# A nanobody against a response regulator receiver domain

The target was a response regulator receiver domain-containing protein from Citreimonas salinaria.

Target sequence: MRNVGTTSVLILDDEVIVALDLAQTVEDAGFSVSGPFHAAAPALQAIEQAPPRAAILDVNLGGQKTSRDVAALLSDMDVPFIFLTGYDVSGSDVLEAFPAVERVSKPVDMVGLIGWVQKTVVR

Starting nanobody, numbered sequentially rather than by an antibody scheme: QVQLQESGGGLVQAGGSLRLSCAASGRTSGIRIMGWFRQAPGKEREFVAAVRWSDGRTYNADSVKGRFTISRDNAKNTVSLQMNSLKPEDTAVYYCAAYNISSRDGRGSTYWGQGTQVTVSS

Co-folded model of the target and the binder:
Amino acid sequence: MRNVGTTSVLILDDEVIVALDLAQTVEDAGFSVSGPFHAAAPALQAIEQAPPRAAILDVNLGGQKTSRDVAALLSDMDVPFIFLTGYDVSGSDVLEAFPAVERVSKPVDMVGLIGWVQKTVVR
Amino acid sequence: QVQLQESGGGLVQAGGSLRLSCAASGRTSGIRIMGWFRQAPGKEREFVAAVRWSDGRTYNADSVKGRFTISRDNAKNTVSLQMNSLKPEDTAVYYCAAYNISSRDGRGSTYWGQGTQVTVSS
Repeated sequence: MRNVGTTSVLILDDEVIVALDLAQTVEDAGFSVSGPFHAAAPALQAIEQAPPRAAILDVNLGGQKTSRDVAALLSDMDVPFIFLTGYDVSGSDVLEAFPAVERVSKPVDMVGLIGWVQKTVVR
Repeated sequence: QVQLQESGGGLVQAGGSLRLSCAASGRTSGIRIMGWFRQAPGKEREFVAAVRWSDGRTYNADSVKGRFTISRDNAKNTVSLQMNSLKPEDTAVYYCAAYNISSRDGRGSTYWGQGTQVTVSS
């Protein structure tokens, strides 16, 4: 039996409307959402208080900020995550720091993304 | 294509109220989310409020929580922003935004209005 109603998926994306759409898609698939968060600091706080089962992280968070610190914390805690990448290549140092982490380009293929969540958090 | 038309901006005294409206036209059947952003001079555009089209769930930025209320009218493809207890720091150009998923290829795009000026005098 799949335990989808108690599973938390963290979402971090500075594009608020995209983040809200991702959250709806994850919730419609039967998972709880942590966030969505639009900056690294509140995401880091949430992870420390209650680690998620998986995370979806935009690489670039605007203003030359990235999700590197959030990715590093999740990696240290063995929490799986996936990167969302934009059309530009800024943030390639983050992607190089986590070369084994799966990536999905924007605009997001939601079927593929939910498939990853389902494989990752439900056994 | 989605076109967005804002209205309702203007000059108001601190403590006052304004109601902004935004009507969507064109290919609106794929709208998933509509909302408001604002940009004050010399600052980056910031999120104000949004409504999820499927169930009407609303989201507000902390800076406006308890003062601003977003609402929708699905029949008219319209969102409104009721702004109460206005402060001088609310002075900005307010932009309507809509996130639309194309039925043809499933890809989403964010569309923006031209903006409406809100000025809160002290």

Nothing here rests on binding measurements; every structure and effect was predicted.

## Round 1: Y99N/T110I

Both mutations lay in CDR3, where Y99 rested against the target's I17 and D21 and T110 made no lasting contact. The pair was predicted to be strongly beneficial and became the working design. N99 still touched the target's I17 and now hydrogen-bonded to D21, which the binder's R32 also leaned on, while I110 reached I17. An amide beside the carboxylate and a hydrocarbon beside the isoleucine probably suited both partners, though their contributions could not be separated.

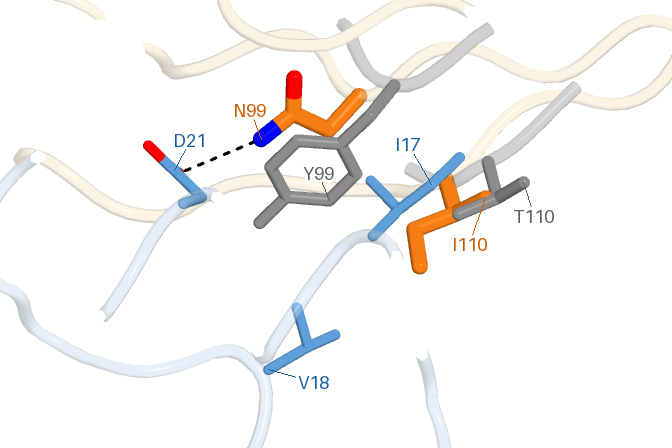
Y99N/T110I beside target I17, V18 and D21, with old side chains gray, new ones orange and target residues blue. The close-ups each come from a single predicted structure, whose polar contacts are dashed; the text goes by what most predictions agree on, which may be fewer bonds.

## Round 2: N99Y/R104Y

In CDR3, N99 touched the target's I17 and hydrogen-bonded to D21, whereas R104 had no steady partner. Predicted affinity was much lower, and the variant was dropped. Y104 found no partner either. The restored Y99 covered target I17, V18 and D21, but the hydrogen bond vanished and the binder's I110 left I17. The ring may have crowded its neighbour.

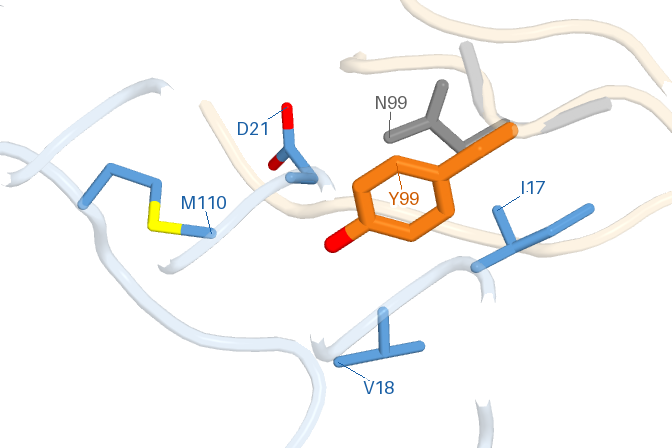
N99Y with target I17, V18, D21 and M110.

## Round 3: R32L/G106S

R32 in CDR1 formed a salt bridge with the target's D21 and a hydrogen bond with T25; G106 in CDR3 grazed target V108 and M110. The variant was predicted to bind worse and was not kept. The nanobody shifted, leaving L32 scarcely touching D21 and S106 brushing target Y87 and P107. Binder R104 took up a salt bridge to D21 and met M110, while binder R107 left P107. Losing the polar bonds of R32 was the likeliest cost.

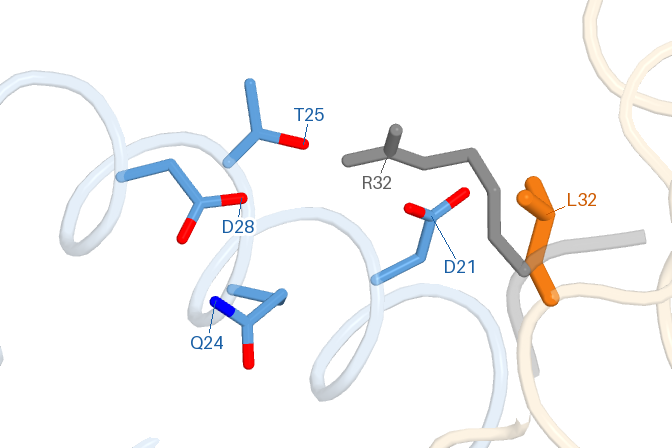
R32L with target D21, Q24, T25 and D28.

## Round 4: R32E/I33L

These CDR1 mutations replaced the arginine bonded to target D21 and T25, and the isoleucine lying against target I17, L20 and D21. They were predicted to be highly deleterious and were discarded. No reliable binding geometry emerged. A glutamate facing D21 would plausibly turn attraction into repulsion; the leucine's share was unknown.

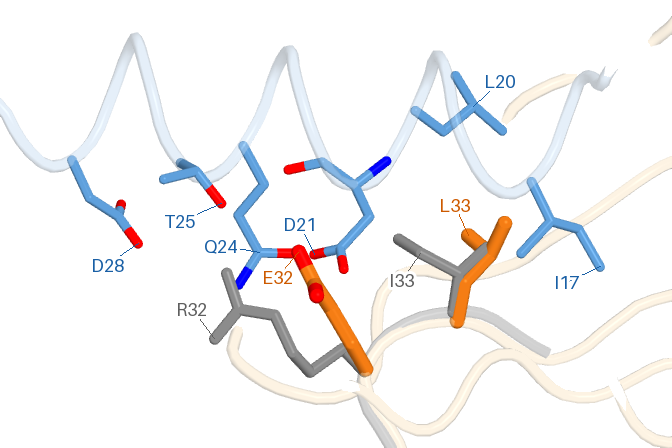
R32E/I33L laid onto the earlier pose, with target I17, L20, D21 and T25.

## Round 5: I33G/R52L

I33 covered the target's I17, L20 and D21, while R52 in CDR2 lay along target Q24 and formed a salt bridge with E27. Predicted affinity fell sharply, so the working design stood. The variant could not be placed with confidence, perhaps because it gave up a hydrophobic contact and a charge pair together.

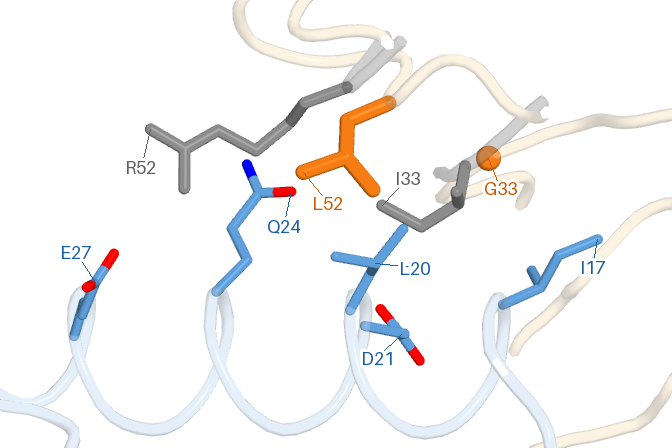
I33G/R52L with target I17, L20, D21, Q24 and E27.

## Round 6: R32A/S54G/R57K/I101L

R32 held the target's D21 and T25. The contacts of CDR2 residues S54 and R57 and CDR3 residue I101, with target Q24, E27 and D21 respectively, were marginal. This combination was predicted to bind much worse and was set aside. Its position on the target was uncertain. Removing R32 seemed the most probable cause, since the others had made so little contact.

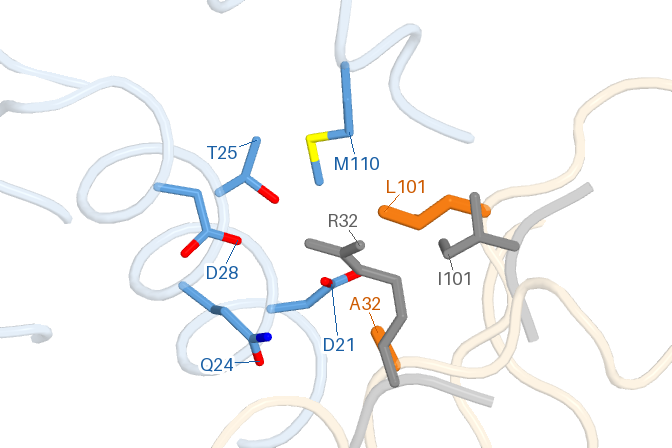
R32A/I101L with target D21, Q24, T25, D28 and M110.

## Round 7: I33V/I110E

Both isoleucines touched the target's I17, and I33 also met L20 and D21. The mutations were predicted to be strongly deleterious and went no further. No dependable complex was obtained. Valine shortened one hydrophobic side chain and glutamate put charge in place of the other, so I17 may have lost cover from both.

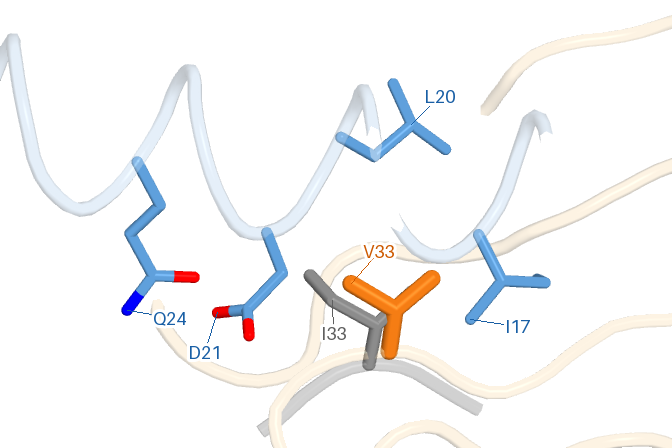
I33V with target I17, L20, D21 and Q24.

## Round 8: A97F/D105R

In CDR3, A97 just reached the target's I17, and D105 just reached the target's D109. Predicted affinity was far lower, and neither mutation was retained. F97 pressed against I17, but the binder's I33 lost its contact there, suggesting that the ring displaced an existing partner. R105 only skimmed target V108, D109 and M110, forming no salt bridge.

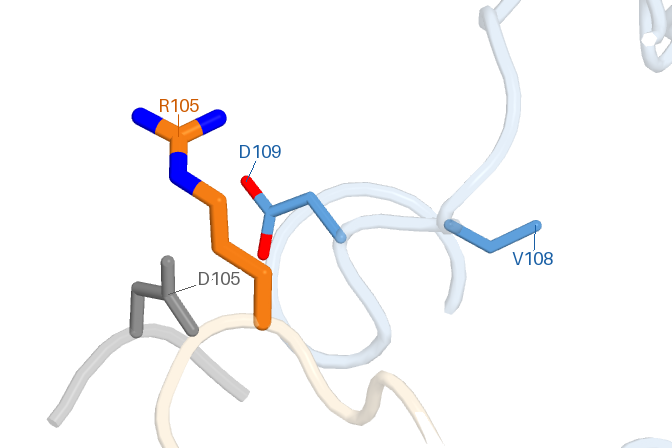
D105R with target V108 and D109.

## Round 9: I33M/I101G/G106S/S109D

I33 lay against the target's I17, L20 and D21. In CDR3, I101 grazed target D21, G106 grazed target V108 and M110, and S109 had no regular contact. The set was predicted to be beneficial and became the working design.

The nanobody settled differently. M33 met target I17 and D21, while G101 and S106 brushed target P107 and Y87 respectively. Binder D109 rested on P107, despite lying near the like-charged target E15. Binder R32 gained target M110, framework F47 gained L20, and R52 switched its salt bridge from E27 to D28, although binder R107 left P107. The benefit may have come from this overall reseating; no single mutation could be credited.

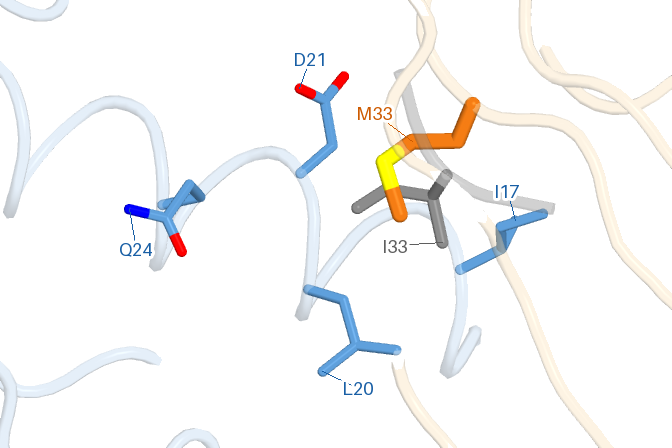
I33M with target I17, L20, D21 and Q24.

## Round 10: D109Y/I110T

Binder D109 sat against target P107 and near E15, while I110 touched target I17 and V18. The variant was predicted to bind far worse and was dropped. Y109 made hydrogen bonds involving the backbone with target E15 and K106 and leaned on K106, but T110 only skimmed E15, I17 and V18. The new bonds and relief of charge repulsion apparently could not offset the lost hydrophobic contacts.

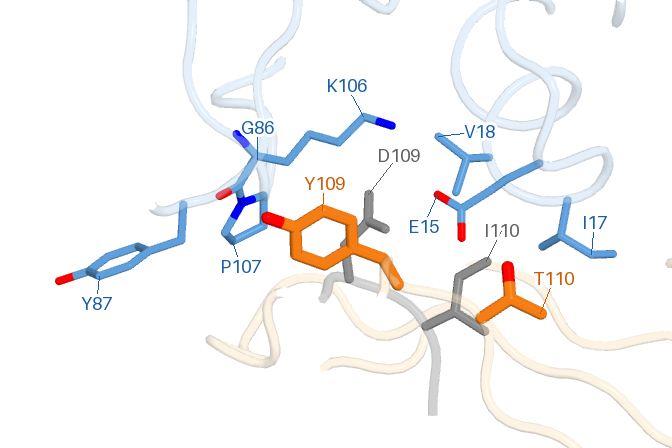
D109Y/I110T with target E15, I17, V18, K106 and P107.

## Round 11: S103L/R107Y

In CDR3, S103 brushed the target's P107, and R107 now lay against the target's D88 in a salt bridge. The pair was predicted to be deleterious and was not adopted. In a shifted complex, L103 had no steady partner, while Y107 contacted target V18, L22, V108 and M110 and bonded backbone to backbone with V108. The salt bridge was gone, binder R32 left M110 and binder R104 left P107. These losses may have outweighed the tyrosine's gains.

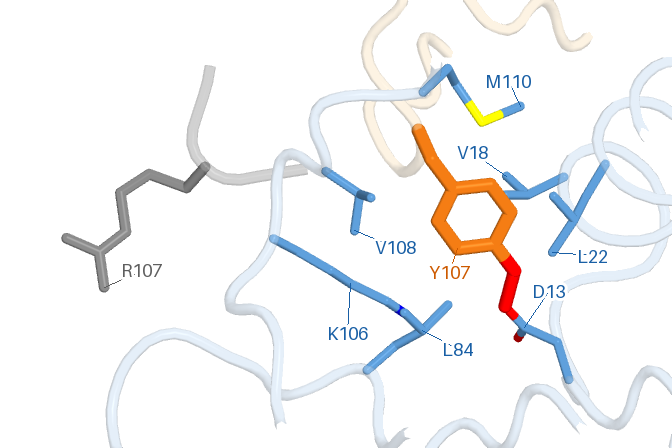
R107Y with target V18, L22, V108 and M110, the old binder laid onto the new pose.

## Round 12: N99G/G101L

N99 touched the target's I17 and hydrogen-bonded to D21; G101 lay lightly against target P107. Predicted affinity dropped steeply, leaving the working design unchanged. The nanobody bound in a different arrangement, with G99 making no lasting contact and L101 grazing I17. As in round 2, the loss of asparagine suggested that its hydrogen bond mattered, though another mutation again accompanied it.

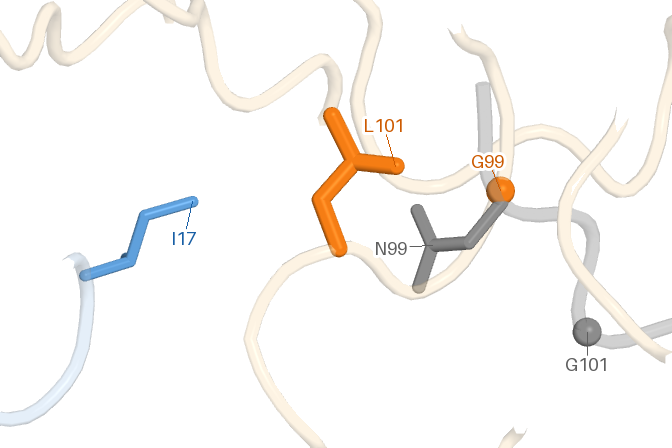
N99G/G101L with target I17, the old binder laid onto the new pose.

## Round 13: S29F/M33I/D109S/I110T

S29 in CDR1 had no stable contact, and the other mutations restored starting residues. M33 touched target I17 and D21, binder D109 touched P107, and I110 touched I17 and V18. The combination was predicted to be highly deleterious and was discarded. F29 and S109 found no partners, I33 met I17, L20 and D21, and T110 kept only I17. Binder R32 and R104 also left target M110 and P107, respectively. Thinner contact around V18 and the target's loop was a plausible cause.

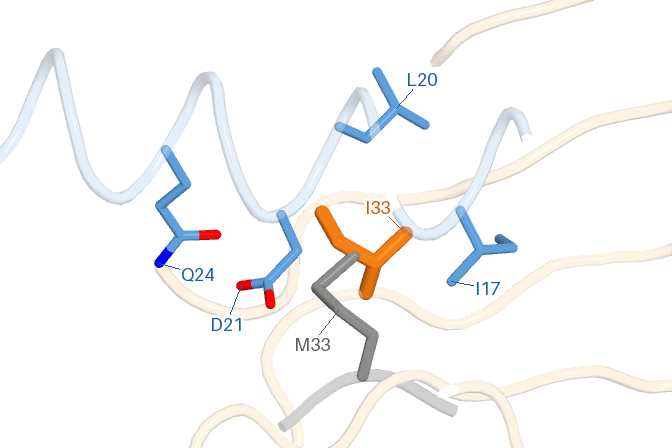
M33I with target I17, L20, D21 and Q24.

## Round 14: G35M/R52T/R57L/R107K

G35 in CDR1 had no steady target contact. R52 engaged target Q24, T25 and D28, R57 hydrogen-bonded to Q24, and R107 paired with target D88. The variant was predicted to bind much worse and was not kept. It had no trustworthy placement. Stripping both CDR2 arginines from the polar part of the helix was a likely cause, though methionine might also have crowded the binder's own structure.

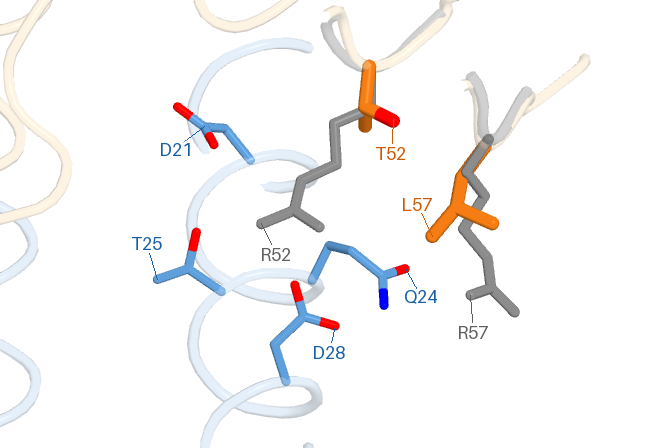
R52T/R57L laid onto the earlier pose, with target D21, Q24, T25 and D28.

## Round 15: N100G/R107S

In CDR3, N100 grazed the target's P107, and R107 held its salt bridge with target D88. Predicted affinity was higher, and this became the working design. The nanobody moved, with G100 still grazing P107. S107 hydrogen-bonded to target D21, touched M110 and made a backbone-to-backbone bond with V108. Binder D105 formed a similar bond with M110 and touched V111, and N99 gained V18, although binder R104 left P107.

The smaller residues probably let CDR3 lie closer along the target's backbone. Y107 had also bonded to V108 in round 11, but without the added bonds to D21 and M110.

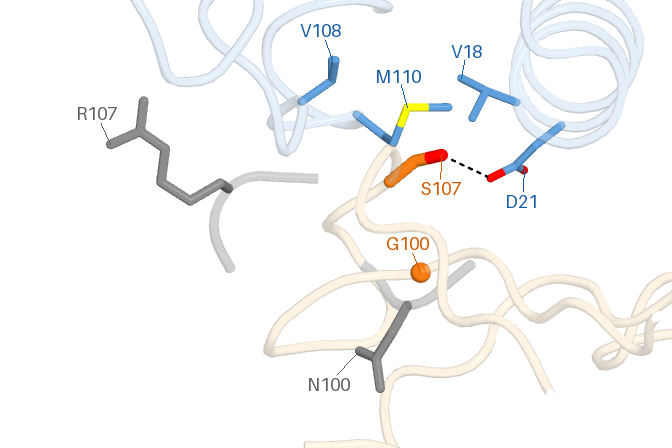
N100G/R107S with target V18, D21, V108 and M110, the old binder laid onto the new pose.

## Round 16: M33H/S106T/S107R/I110R

M33 now covered target I17, L20 and D21, and S106 brushed target P107, V108 and M110. S107 engaged D21, V108 and M110, while I110 lay against target E15, I17 and V18. The set was predicted to be strongly deleterious and was dropped. In the shifted complex, H33 touched I17 and hydrogen-bonded to D21, but T106, R107 and R110 had no lasting partners. Binder R32 lost T25 and M110, and N99 lost V18. The long, charged arginines probably disrupted the close fit of CDR3.

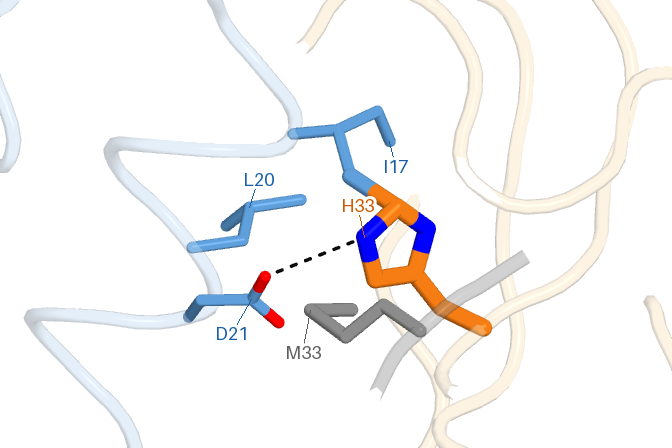
M33H with target I17, L20 and D21.

## What this target wants from a binder

The best design came from round 15 and carried I33M/Y99N/N100G/I101G/G106S/R107S/S109D/T110I. It was predicted to bind far better than the start, with a confidently modelled interface.

Final sequence: QVQLQESGGGLVQAGGSLRLSCAASGRTSGIRMMGWFRQAPGKEREFVAAVRWSDGRTYNADSVKGRFTISRDNAKNTVSLQMNSLKPEDTAVYYCAANGGSSRDSSGDIYWGQGTQVTVSS

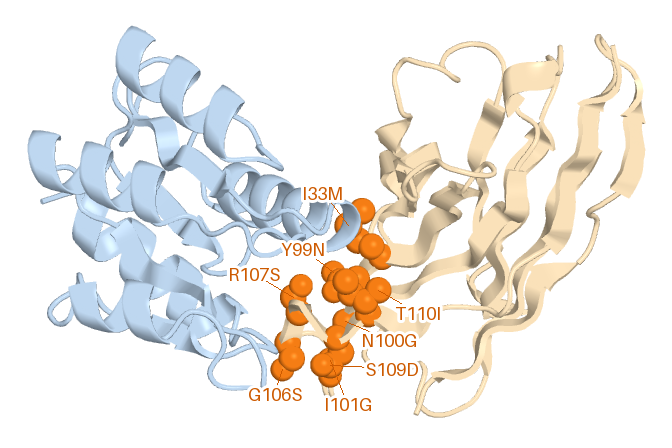
The whole final complex, with the target pale blue, the binder pale orange and side chains differing from the start as orange spheres.

The predictions favored hydrophobic cover for the target's helical V16, I17, V18 and L20, supplied by binder M33, I110 and framework F37 and F47. Beside that patch, target D21 was best served by a salt bridge from R32 and hydrogen bonds from the compact N99 and S107. Farther along the helix, the favored design kept R52, R57 and Y59 at target Q24, with R52 also pairing with D28.

Against the target's V108 to V111, the predictions favored a CDR3 rich in small residues, with binder D105 and S107 bonding backbone to backbone. Binder D109 ended up against target Y87 and P107, hydrogen-bonded to the tyrosine.

They disfavored variants that replaced binder R32, R52 or N99, shortened residue 33, put polar or charged side chains at 110, or added aromatic bulk at 97 or 107. Because mutations always came in groups, these preferences remain inferences, and several variants showed that new contacts at one residue could accompany a worse prediction overall.